Editing an antibody Fv against transcription elongation factor GreAB

The starting design is an antibody Fv that sits across strands and neighbouring loops of its target, transcription elongation factor GreAB.

Target sequence: MTDRLKQDVDRLIDTDFQDVAALSAQLQTQFGPRQSQEAMVVRVGQGGALAGAALQRIELRSTQDAPSHATLVLDFSAPGPALEDVPWPDALLYPPRPDAAGSSAYWSLQRGQVTVILGLTKDQANLSFITISKQ

Starting design: VH: QVQLQESGPGLVAPSQSLSITCTVSGFSLTSNVVNWVRQPPGKGLEWLGMIFPEGYTYYNSALKSRLSISKDNSKSQVFLKMNSLHTDDTARYYCARQTARGMDYWGQGTTLTVSS VL: DIVLTQSPASLSASVGETVTITCRASGNIYKNLAWYQQKQGKSPQLLVYYASYLADGVPSRFSGSGSGTQYSLKINSLQPDDFGSYYCQHYSSVPYTFGGGTKLEIK

Folding the sequences together gives this model.
Amino acid sequence: MTDRLKQDVDRLIDTDFQDVAALSAQLQTQFGPRQSQEAMVVRVGQGGALAGAALQRIELRSTQDAPSHATLVLDFSAPGPALEDVPWPDALLYPPRPDAAGSSAYWSLQRGQVTVILGLTKDQANLSFITISKQ
Amino acid sequence: QVQLQESGPGLVAPSQSLSITCTVSGFSLTSNVVNWVRQPPGKGLEWLGMIFPEGYTYYNSALKSRLSISKDNSKSQVFLKMNSLHTDDTARYYCARQTARGMDYWGQGTTLTVSS
Amino acid sequence: DIVLTQSPASLSASVGETVTITCRASGNIYKNLAWYQQKQGKSPQLLVYYASYLADGVPSRFSGSGSGTQYSLKINSLQPDDFGSYYCQHYSSVPYTFGGGTKLEIK
């Protein structure tokens, strides 16, 4: 189970986020048109899944001046994938911030210019979201 | 090869301040978390605090008002400072790397004695 | 703060025996629990992480288990090299805390 999540996320890490067709196939989604707002370009996915879990929100965000600088935002429908172990041994666990109400723990993974955030539910039993940011 | 090594003053008078340096090699402070842990003679382990790659610090609740952790990424050094020392602060002080798999590498520790 | 209560505080056992050390958390730590071994005069060494995974090089006679607030370390077929102190430690929320330790002595 953890292996499927790792494989799917690793594949997204290796995917060019300008290749919207490849992202659509991997996320089982259909991205809508570009929506430009100031310096940001956003595409919204309709439906989708990752690691066998349904996604309620899929956004691909980039800057107009540097389209290779992009962030993929993936919010799971509750519950997201269960975490029995962290898939990447070099990921860092950030605990909930004691000075911020509603703060939740998350895992952070760095792969070169790619940052992956794995957000946890309040009970820390499941993923609530993933973001993948490419610089 | 991952290594951590602590260095400190050895002996300090009460009410003075402590500064201990952790020098690391084999990994980068820009991508790793370092903990500070102490052990009084004949007693158990006590977590003191940690510093994250971005510089975020977290501290033991009971010691928070007296502790400061900082680092110099370019020198591969992490610093522990503690004010208003008491004899109860006598301990062996360790630094250790935190990963998803716990504190996988520890220094040898350095002994601090607080005595008048 | 999460308090970790280890039991027993000390334990005498013979080579070849099986022992179990427990660690109870005052709140859910979501398996973010490690076990450390410390031999006399040495730095602690990681044995187990995420409640049940063995660190590299740790013999399979060690095993960790548990979830929620109840955790244990089991050492099958004790060897002479296993005597020393054992500490549980959580890293689920700040502050991180250690259990009080268990001293494992030869009988």

All structures and binding outcomes here are computational estimates, and none has been measured. Binder residues carry H: or L: for the heavy or light chain, while target residues have no prefix. Numbering is sequential along each chain and follows no antibody scheme.

In the heavy chain, H:Val33 and H:Pro53 rest on the target's Leu92, H:Phe52 covers Tyr94 and Pro95, and H:Glu54 hydrogen-bonds to Tyr94. H:Met50 meets Pro95, H:Tyr58 meets Pro98, H:Ala100 lies against Trp107, and H:Arg101 against Pro89. In the light chain, L:Tyr30 touches Asp123 and Gln124, L:Tyr50 contacts Glu84 and bonds to the Leu83 backbone, L:Tyr53 sits on Asp85, and L:Val94 on Pro95. This design is the initial running best.

The first variant combines H:Ala100Tyr and H:Arg101Ile, and predicted binding is essentially unchanged. The tyrosine keeps the Trp107 contact and reaches Pro89, which the isoleucine no longer holds. One residue may simply take over the other's job. Neither edit is kept.

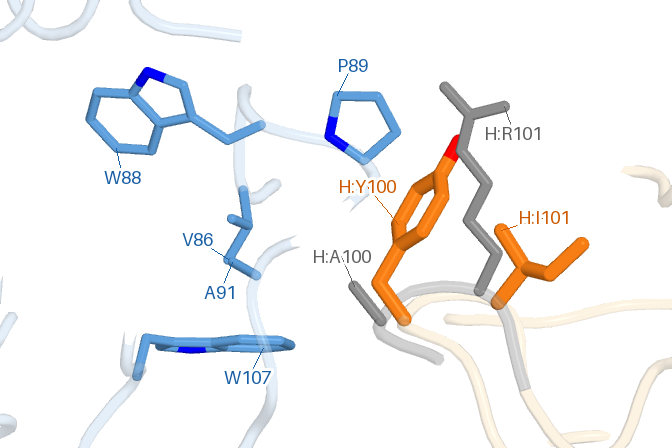
H:Ala100Tyr and H:Arg101Ile near Pro89 and Trp107, with old side chains gray, new ones orange and target residues blue. Each close-up shows one of several predicted models, with close polar atoms joined by dashes; the discussion ignores those that don't recur across predictions.

With H:Phe52Ile and H:Tyr58Ile, computed binding goes down sharply. The original rings lie on Tyr94, Pro95 and Pro98, and flat aromatic faces generally suit proline. The variant cannot be placed reliably, however, so lost packing is only a possible explanation. The starting design stays.

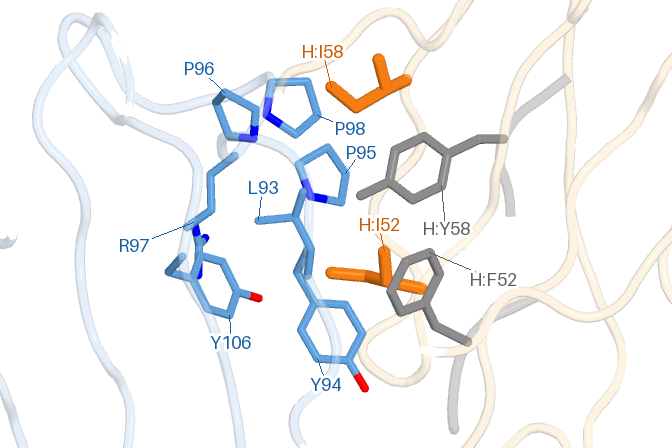
H:Phe52Ile and H:Tyr58Ile beside Tyr94, Pro95 and Pro98.

Pairing H:Pro53Ile with H:Glu54Thr gives much lower predicted affinity. The edits remove a proline that rests on Leu92 and may shape the binder's loop, along with the glutamate bonded to Tyr94. The new pose is too uncertain to show what replaces them, and both edits are dropped.

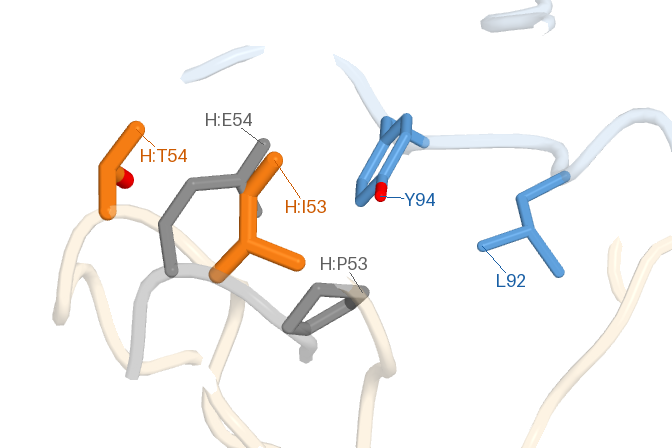
H:Pro53Ile and H:Glu54Thr beside Leu92 and Tyr94.

H:Tyr58Lys with L:Tyr50Asp makes the design far less likely to bind, by the model. The tyrosines contact Pro98 and Glu84 respectively. Lysine offers proline no ring, and aspartate could repel Glu84, but without a dependable pose these remain guesses. The running best stands.

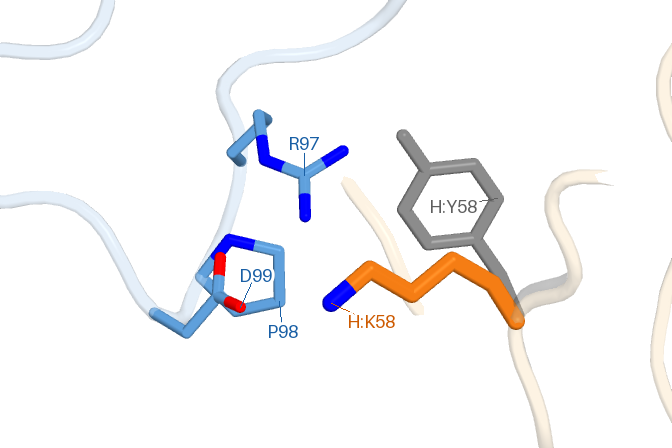
H:Tyr58Lys near Arg97, Pro98 and Asp99, with the variant laid onto the earlier design's pose.

With H:Phe52Leu alone, computed binding goes up. Leucine keeps Tyr94 but gives up Pro95. Elsewhere, H:Ala100 leaves Trp107 for Val86 and Ala91, and its backbone hydrogen-bonds to that of Ala91. The smaller side chain may let the Fv settle differently, so that the benefit appears in another loop. This variant becomes the running best.

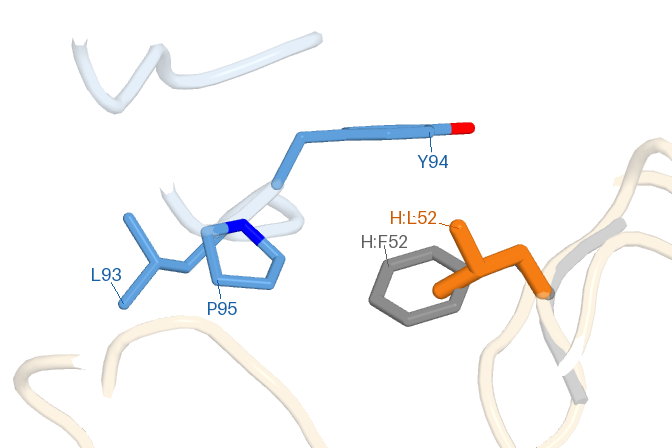
H:Phe52Leu beside Leu93, Tyr94 and Pro95.

Adding H:Ser31Asn and H:Val33Ile improves predicted binding. Where serine only grazes Leu92, asparagine reaches Gln110, and isoleucine stays on Leu92 with a larger hydrophobic side chain. L:Tyr50 loses its bond to the Leu83 backbone. The added reach plausibly outweighs that loss, though neither edit can be credited separately. Both are carried forward.

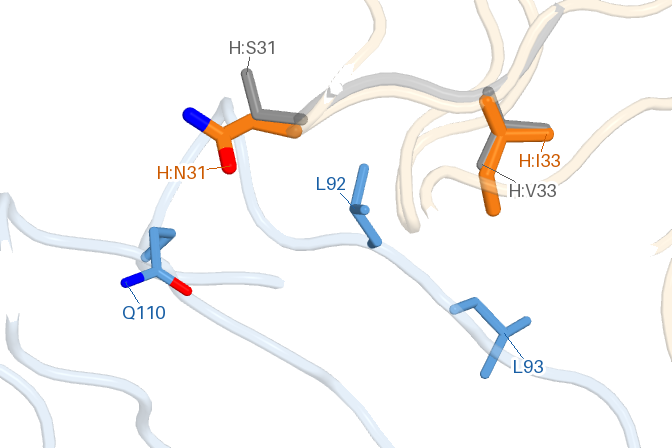
H:Ser31Asn and H:Val33Ile near Leu92, Leu93 and Gln110.

The next variant carries H:Arg101Ile and L:Tyr49Val, and predicted binding is greatly reduced. In the running best, the arginine lies along Val86 and Pro89 and bonds to the Val86 backbone, while the framework tyrosine bonds to Asp85. Neither replacement side chain can hydrogen-bond: isoleucine only brushes Val86, and valine finds no lasting partner. H:Asn31 also loses Gln110. The edits are discarded.

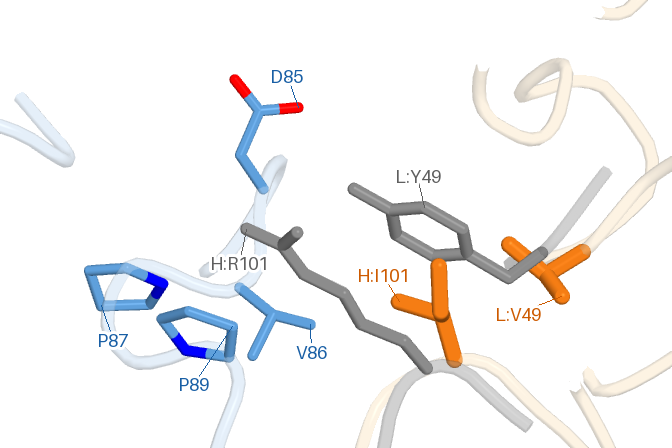
H:Arg101Ile and L:Tyr49Val beside Asp85, Val86 and Pro89.

Predicted affinity is much lower with H:Arg101Ser and L:Tyr50Trp. Serine keeps none of the arginine's contacts, probably because it is too short. Tryptophan, like the tyrosine before it, only skims Leu83 and Gln124. H:Ala100 loses its packing against Val86 and Ala91, and H:Asn31 leaves Gln110, suggesting a wider loosening. Neither edit stays.

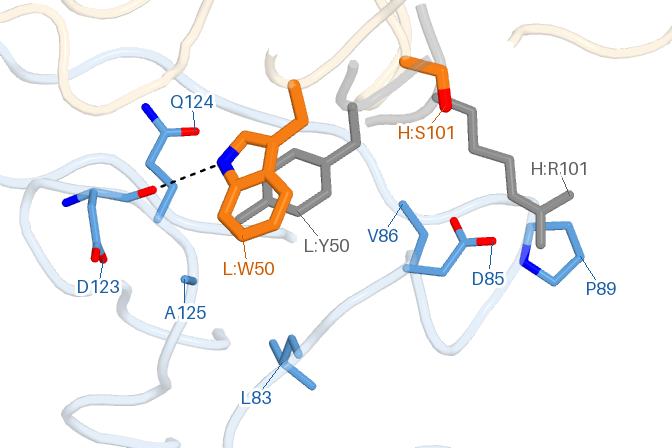
H:Arg101Ser and L:Tyr50Trp among Leu83, Val86, Pro89 and Gln124.

L:Tyr49Phe together with L:Tyr96Trp reduces predicted binding. Phenylalanine touches Val86 but lacks the hydroxyl for bonding to Asp85. Tryptophan firms up a faint contact with Pro95, and L:Tyr50 regains its Leu83 bond, while H:Asn31 loses Gln110. The gains apparently do not repay the losses, so the running best is retained.

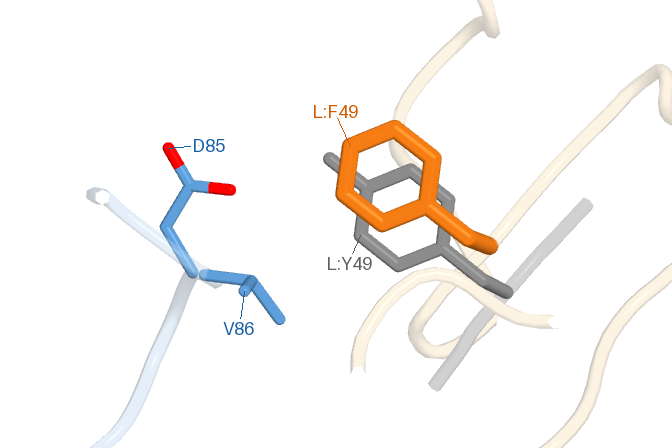
L:Tyr49Phe beside Asp85 and Val86.

For H:Thr99Tyr with L:Tyr49Ile, computed binding goes down steeply. The new tyrosine bonds to the backbone of Pro89, which threonine hardly reaches, but isoleucine forfeits the Asp85 bond. The heavy chain also loses packing from H:Asn31 to Gln110, H:Ile33 to Leu92 and H:Ala100 to Val86. A new hydrogen bond seems worth little when its surroundings come apart, and the pair is dropped.

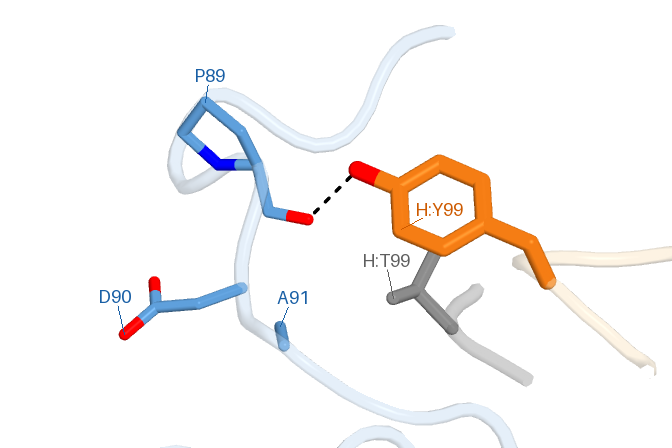
H:Thr99Tyr beside Pro89, Asp90 and Ala91.

Combining H:Leu52Phe with L:Asn32Val gives higher predicted affinity. The restored phenylalanine covers Pro95 as well as Tyr94, while valine trades asparagine's bond to Gln124 for glancing contact with Leu93 and Gln124. L:Tyr49 gains packing against Asp85, although H:Met50 and H:Tyr58 lose Pro95 and H:Pro53 loses Tyr94. Since leucine is favored in the earlier setting, either the valine supplies the gain or the preference at H:52 depends on the other edits. This variant becomes the running best.

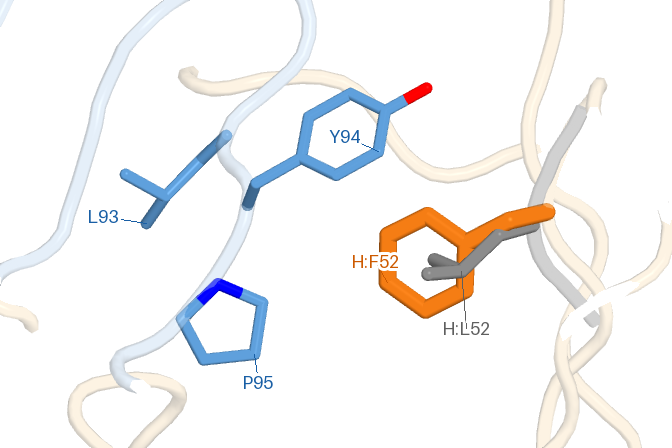
H:Leu52Phe beside Leu93, Tyr94 and Pro95.

A variant with H:Arg101Val and L:Tyr49Ile is much less likely to bind, by the model. Valine still touches Val86 but loses the backbone bond and Pro89, and isoleucine holds neither Asp85 nor Val86. H:Ala100 exchanges Leu93 for Trp107, and H:Asn31 leaves Gln110. Hydrophobic contact alone appears insufficient along this target loop. The edits are set aside.

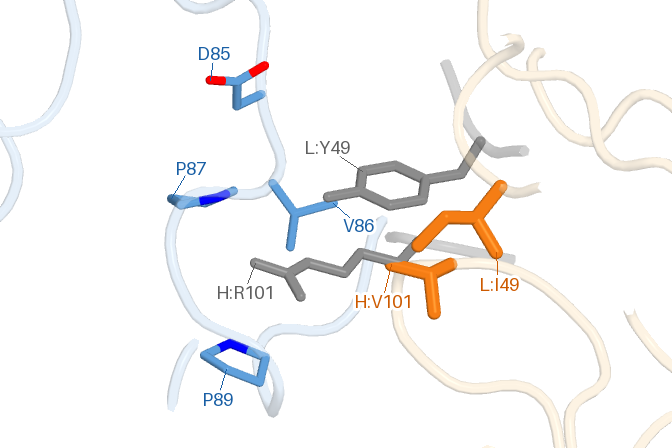
H:Arg101Val and L:Tyr49Ile beside Asp85, Val86 and Pro89.

H:Asn31Tyr and L:Tyr30Phe leave predicted binding about the same. Tyrosine takes asparagine's place against Gln110, and phenylalanine keeps Asp123 while adding Gln124. Both positions seem to accept a change that preserves packing, and the L:Tyr30 hydroxyl looks dispensable. The running best does not change.

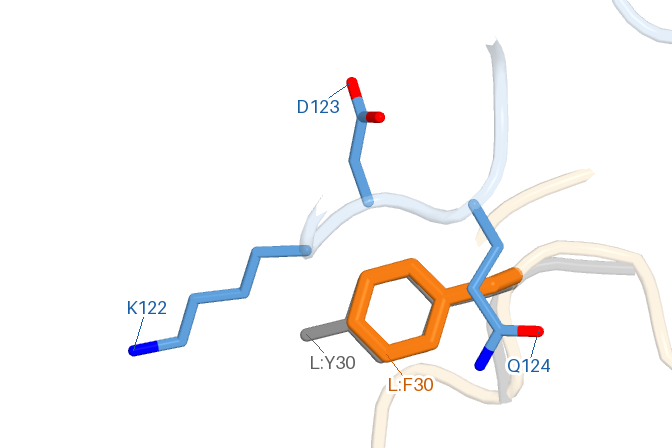
L:Tyr30Phe near Lys122, Asp123 and Gln124.

With H:Tyr58Trp and H:Ala100Tyr, predicted affinity is far lower. Tryptophan keeps the Pro98 contact. The alanine, however, now nestles among Val86, Ala91 and Leu93, with its backbone bonded to Ala91. Tyrosine retains Val86, reaches Pro89 and bonds to Asp85, but gives up Ala91 and Leu93, and H:Arg101 loses Val86 and Pro89. Bulk tolerated in the starting pose may no longer fit. Neither edit is kept.

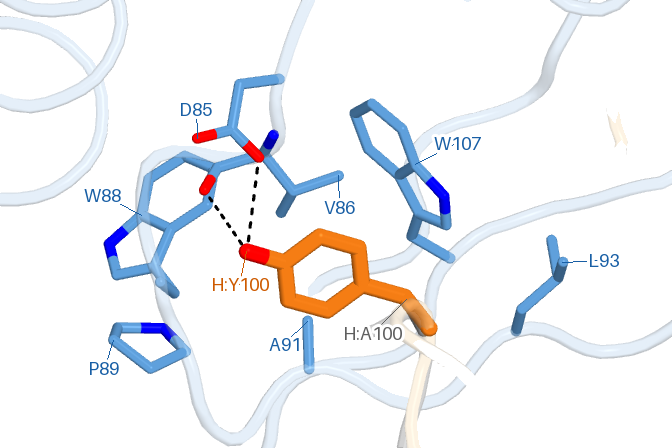
H:Ala100Tyr among Asp85, Val86, Pro89, Ala91 and Leu93.

When H:Ala100Tyr is paired with L:Tyr50Trp, predicted binding is strongly reduced. The new tyrosine lies on Val86, Pro89 and Trp107 without the Ala91 bond. The tryptophan keeps L:Tyr50's packing against Val86 and Trp107 but not its hydrogen bond to Trp107. H:Arg101 loses Val86 and H:Asn31 loses Gln110, again consistent with crowding at H:100. The running best holds.

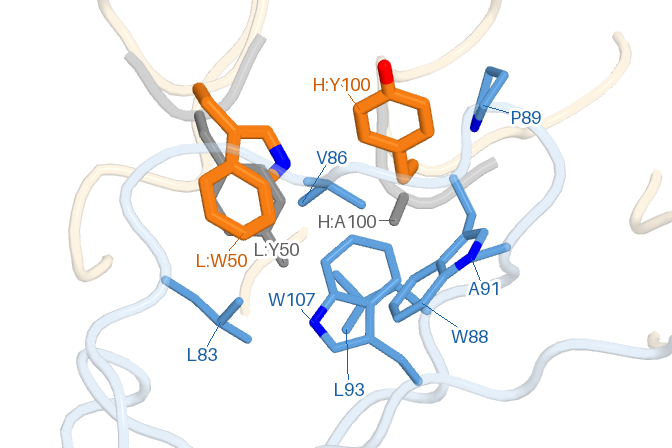
H:Ala100Tyr and L:Tyr50Trp near Val86, Pro89, Ala91 and Trp107.

L:Tyr30Arg on its own sends computed binding down sharply. Tyrosine rests on Asp123, and although arginine might be expected to pair with that acid, it bonds to Gln124 instead. H:Ala100 shifts its packing from Val86 and Ala91 to Pro89 and Trp107, H:Asn31 loses Gln110, and H:Tyr58 gains Pro95. The ring may therefore help seat the whole Fv. The edit is dropped.

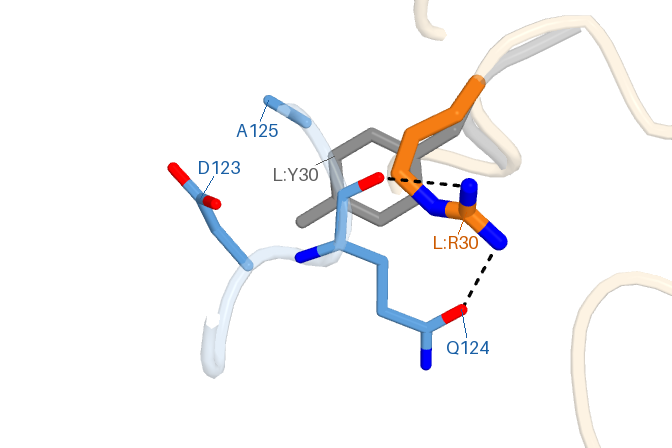
L:Tyr30Arg near Asp123, Gln124 and Ala125, with the old binder laid onto the new pose.

After H:Glu54Asp, predicted binding is practically unchanged. The shorter acid loses both the hydrogen bond and the packing with Tyr94, so the contacts do not explain the result, unless that interaction contributes little. The running best keeps its glutamate.

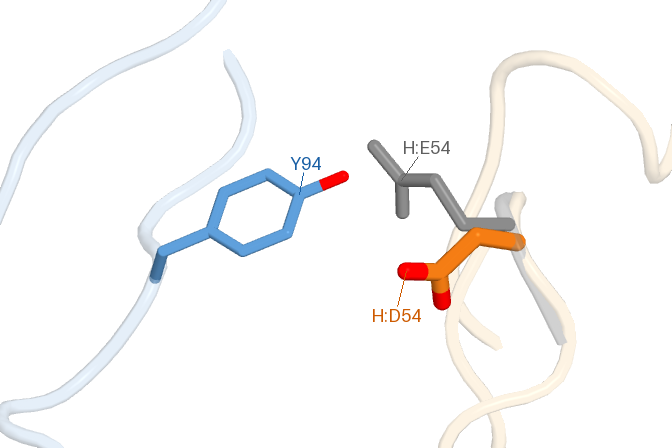
H:Glu54Asp beside Tyr94.

The best design overall carries H:Ser31Asn, H:Val33Ile and L:Asn32Val, with H:52 back at phenylalanine. Its predicted affinity is much higher than the starting design's, and its interface is modelled with confidence.

Final design: VH: QVQLQESGPGLVAPSQSLSITCTVSGFSLTNNIVNWVRQPPGKGLEWLGMIFPEGYTYYNSALKSRLSISKDNSKSQVFLKMNSLHTDDTARYYCARQTARGMDYWGQGTTLTVSS VL: DIVLTQSPASLSASVGETVTITCRASGNIYKVLAWYQQKQGKSPQLLVYYASYLADGVPSRFSGSGSGTQYSLKINSLQPDDFGSYYCQHYSSVPYTFGGGTKLEIK

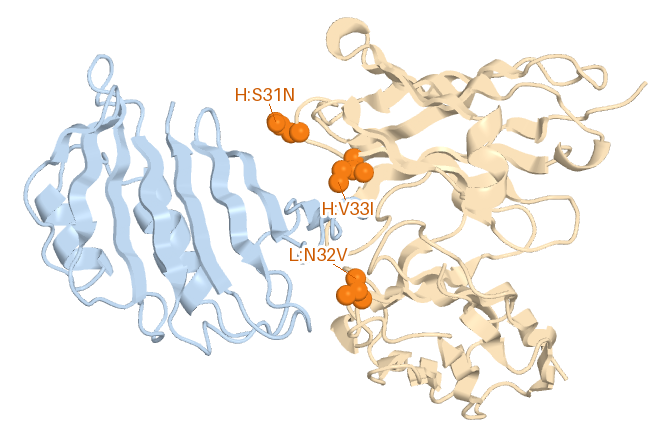
The whole final complex, with the target pale blue, the binder pale orange and side chains that differ from the start as orange spheres.

Against this target, the predictions favor a close, hydrogen-bonded fit from Glu84 to Leu93. In the final pose, that means a small residue at H:100, arginine at H:101 to reach the Val86 backbone, and tyrosines at L:49, L:50 and L:53 to bond with Asp85, Trp107 and the Glu84 backbone. Around this core they favor packing: isoleucine at H:33 and proline at H:53 on Leu92, asparagine or tyrosine at H:31 on Gln110, and aromatic rings at H:58 on Pro98 and L:30 on Asp123. H:52 takes phenylalanine or leucine against Tyr94 depending on context, L:32 accepts valine, and either acid serves at H:54.

The predictions argue against charged replacements for the contacting tyrosines and, once the heavy chain has settled against Val86 and Ala91, against bulk at H:100 or removing the hydrogen-bonding groups of H:Arg101 and L:Tyr49. Most of these preferences are inferred from paired edits, so they are firmer as a pattern than for any single residue.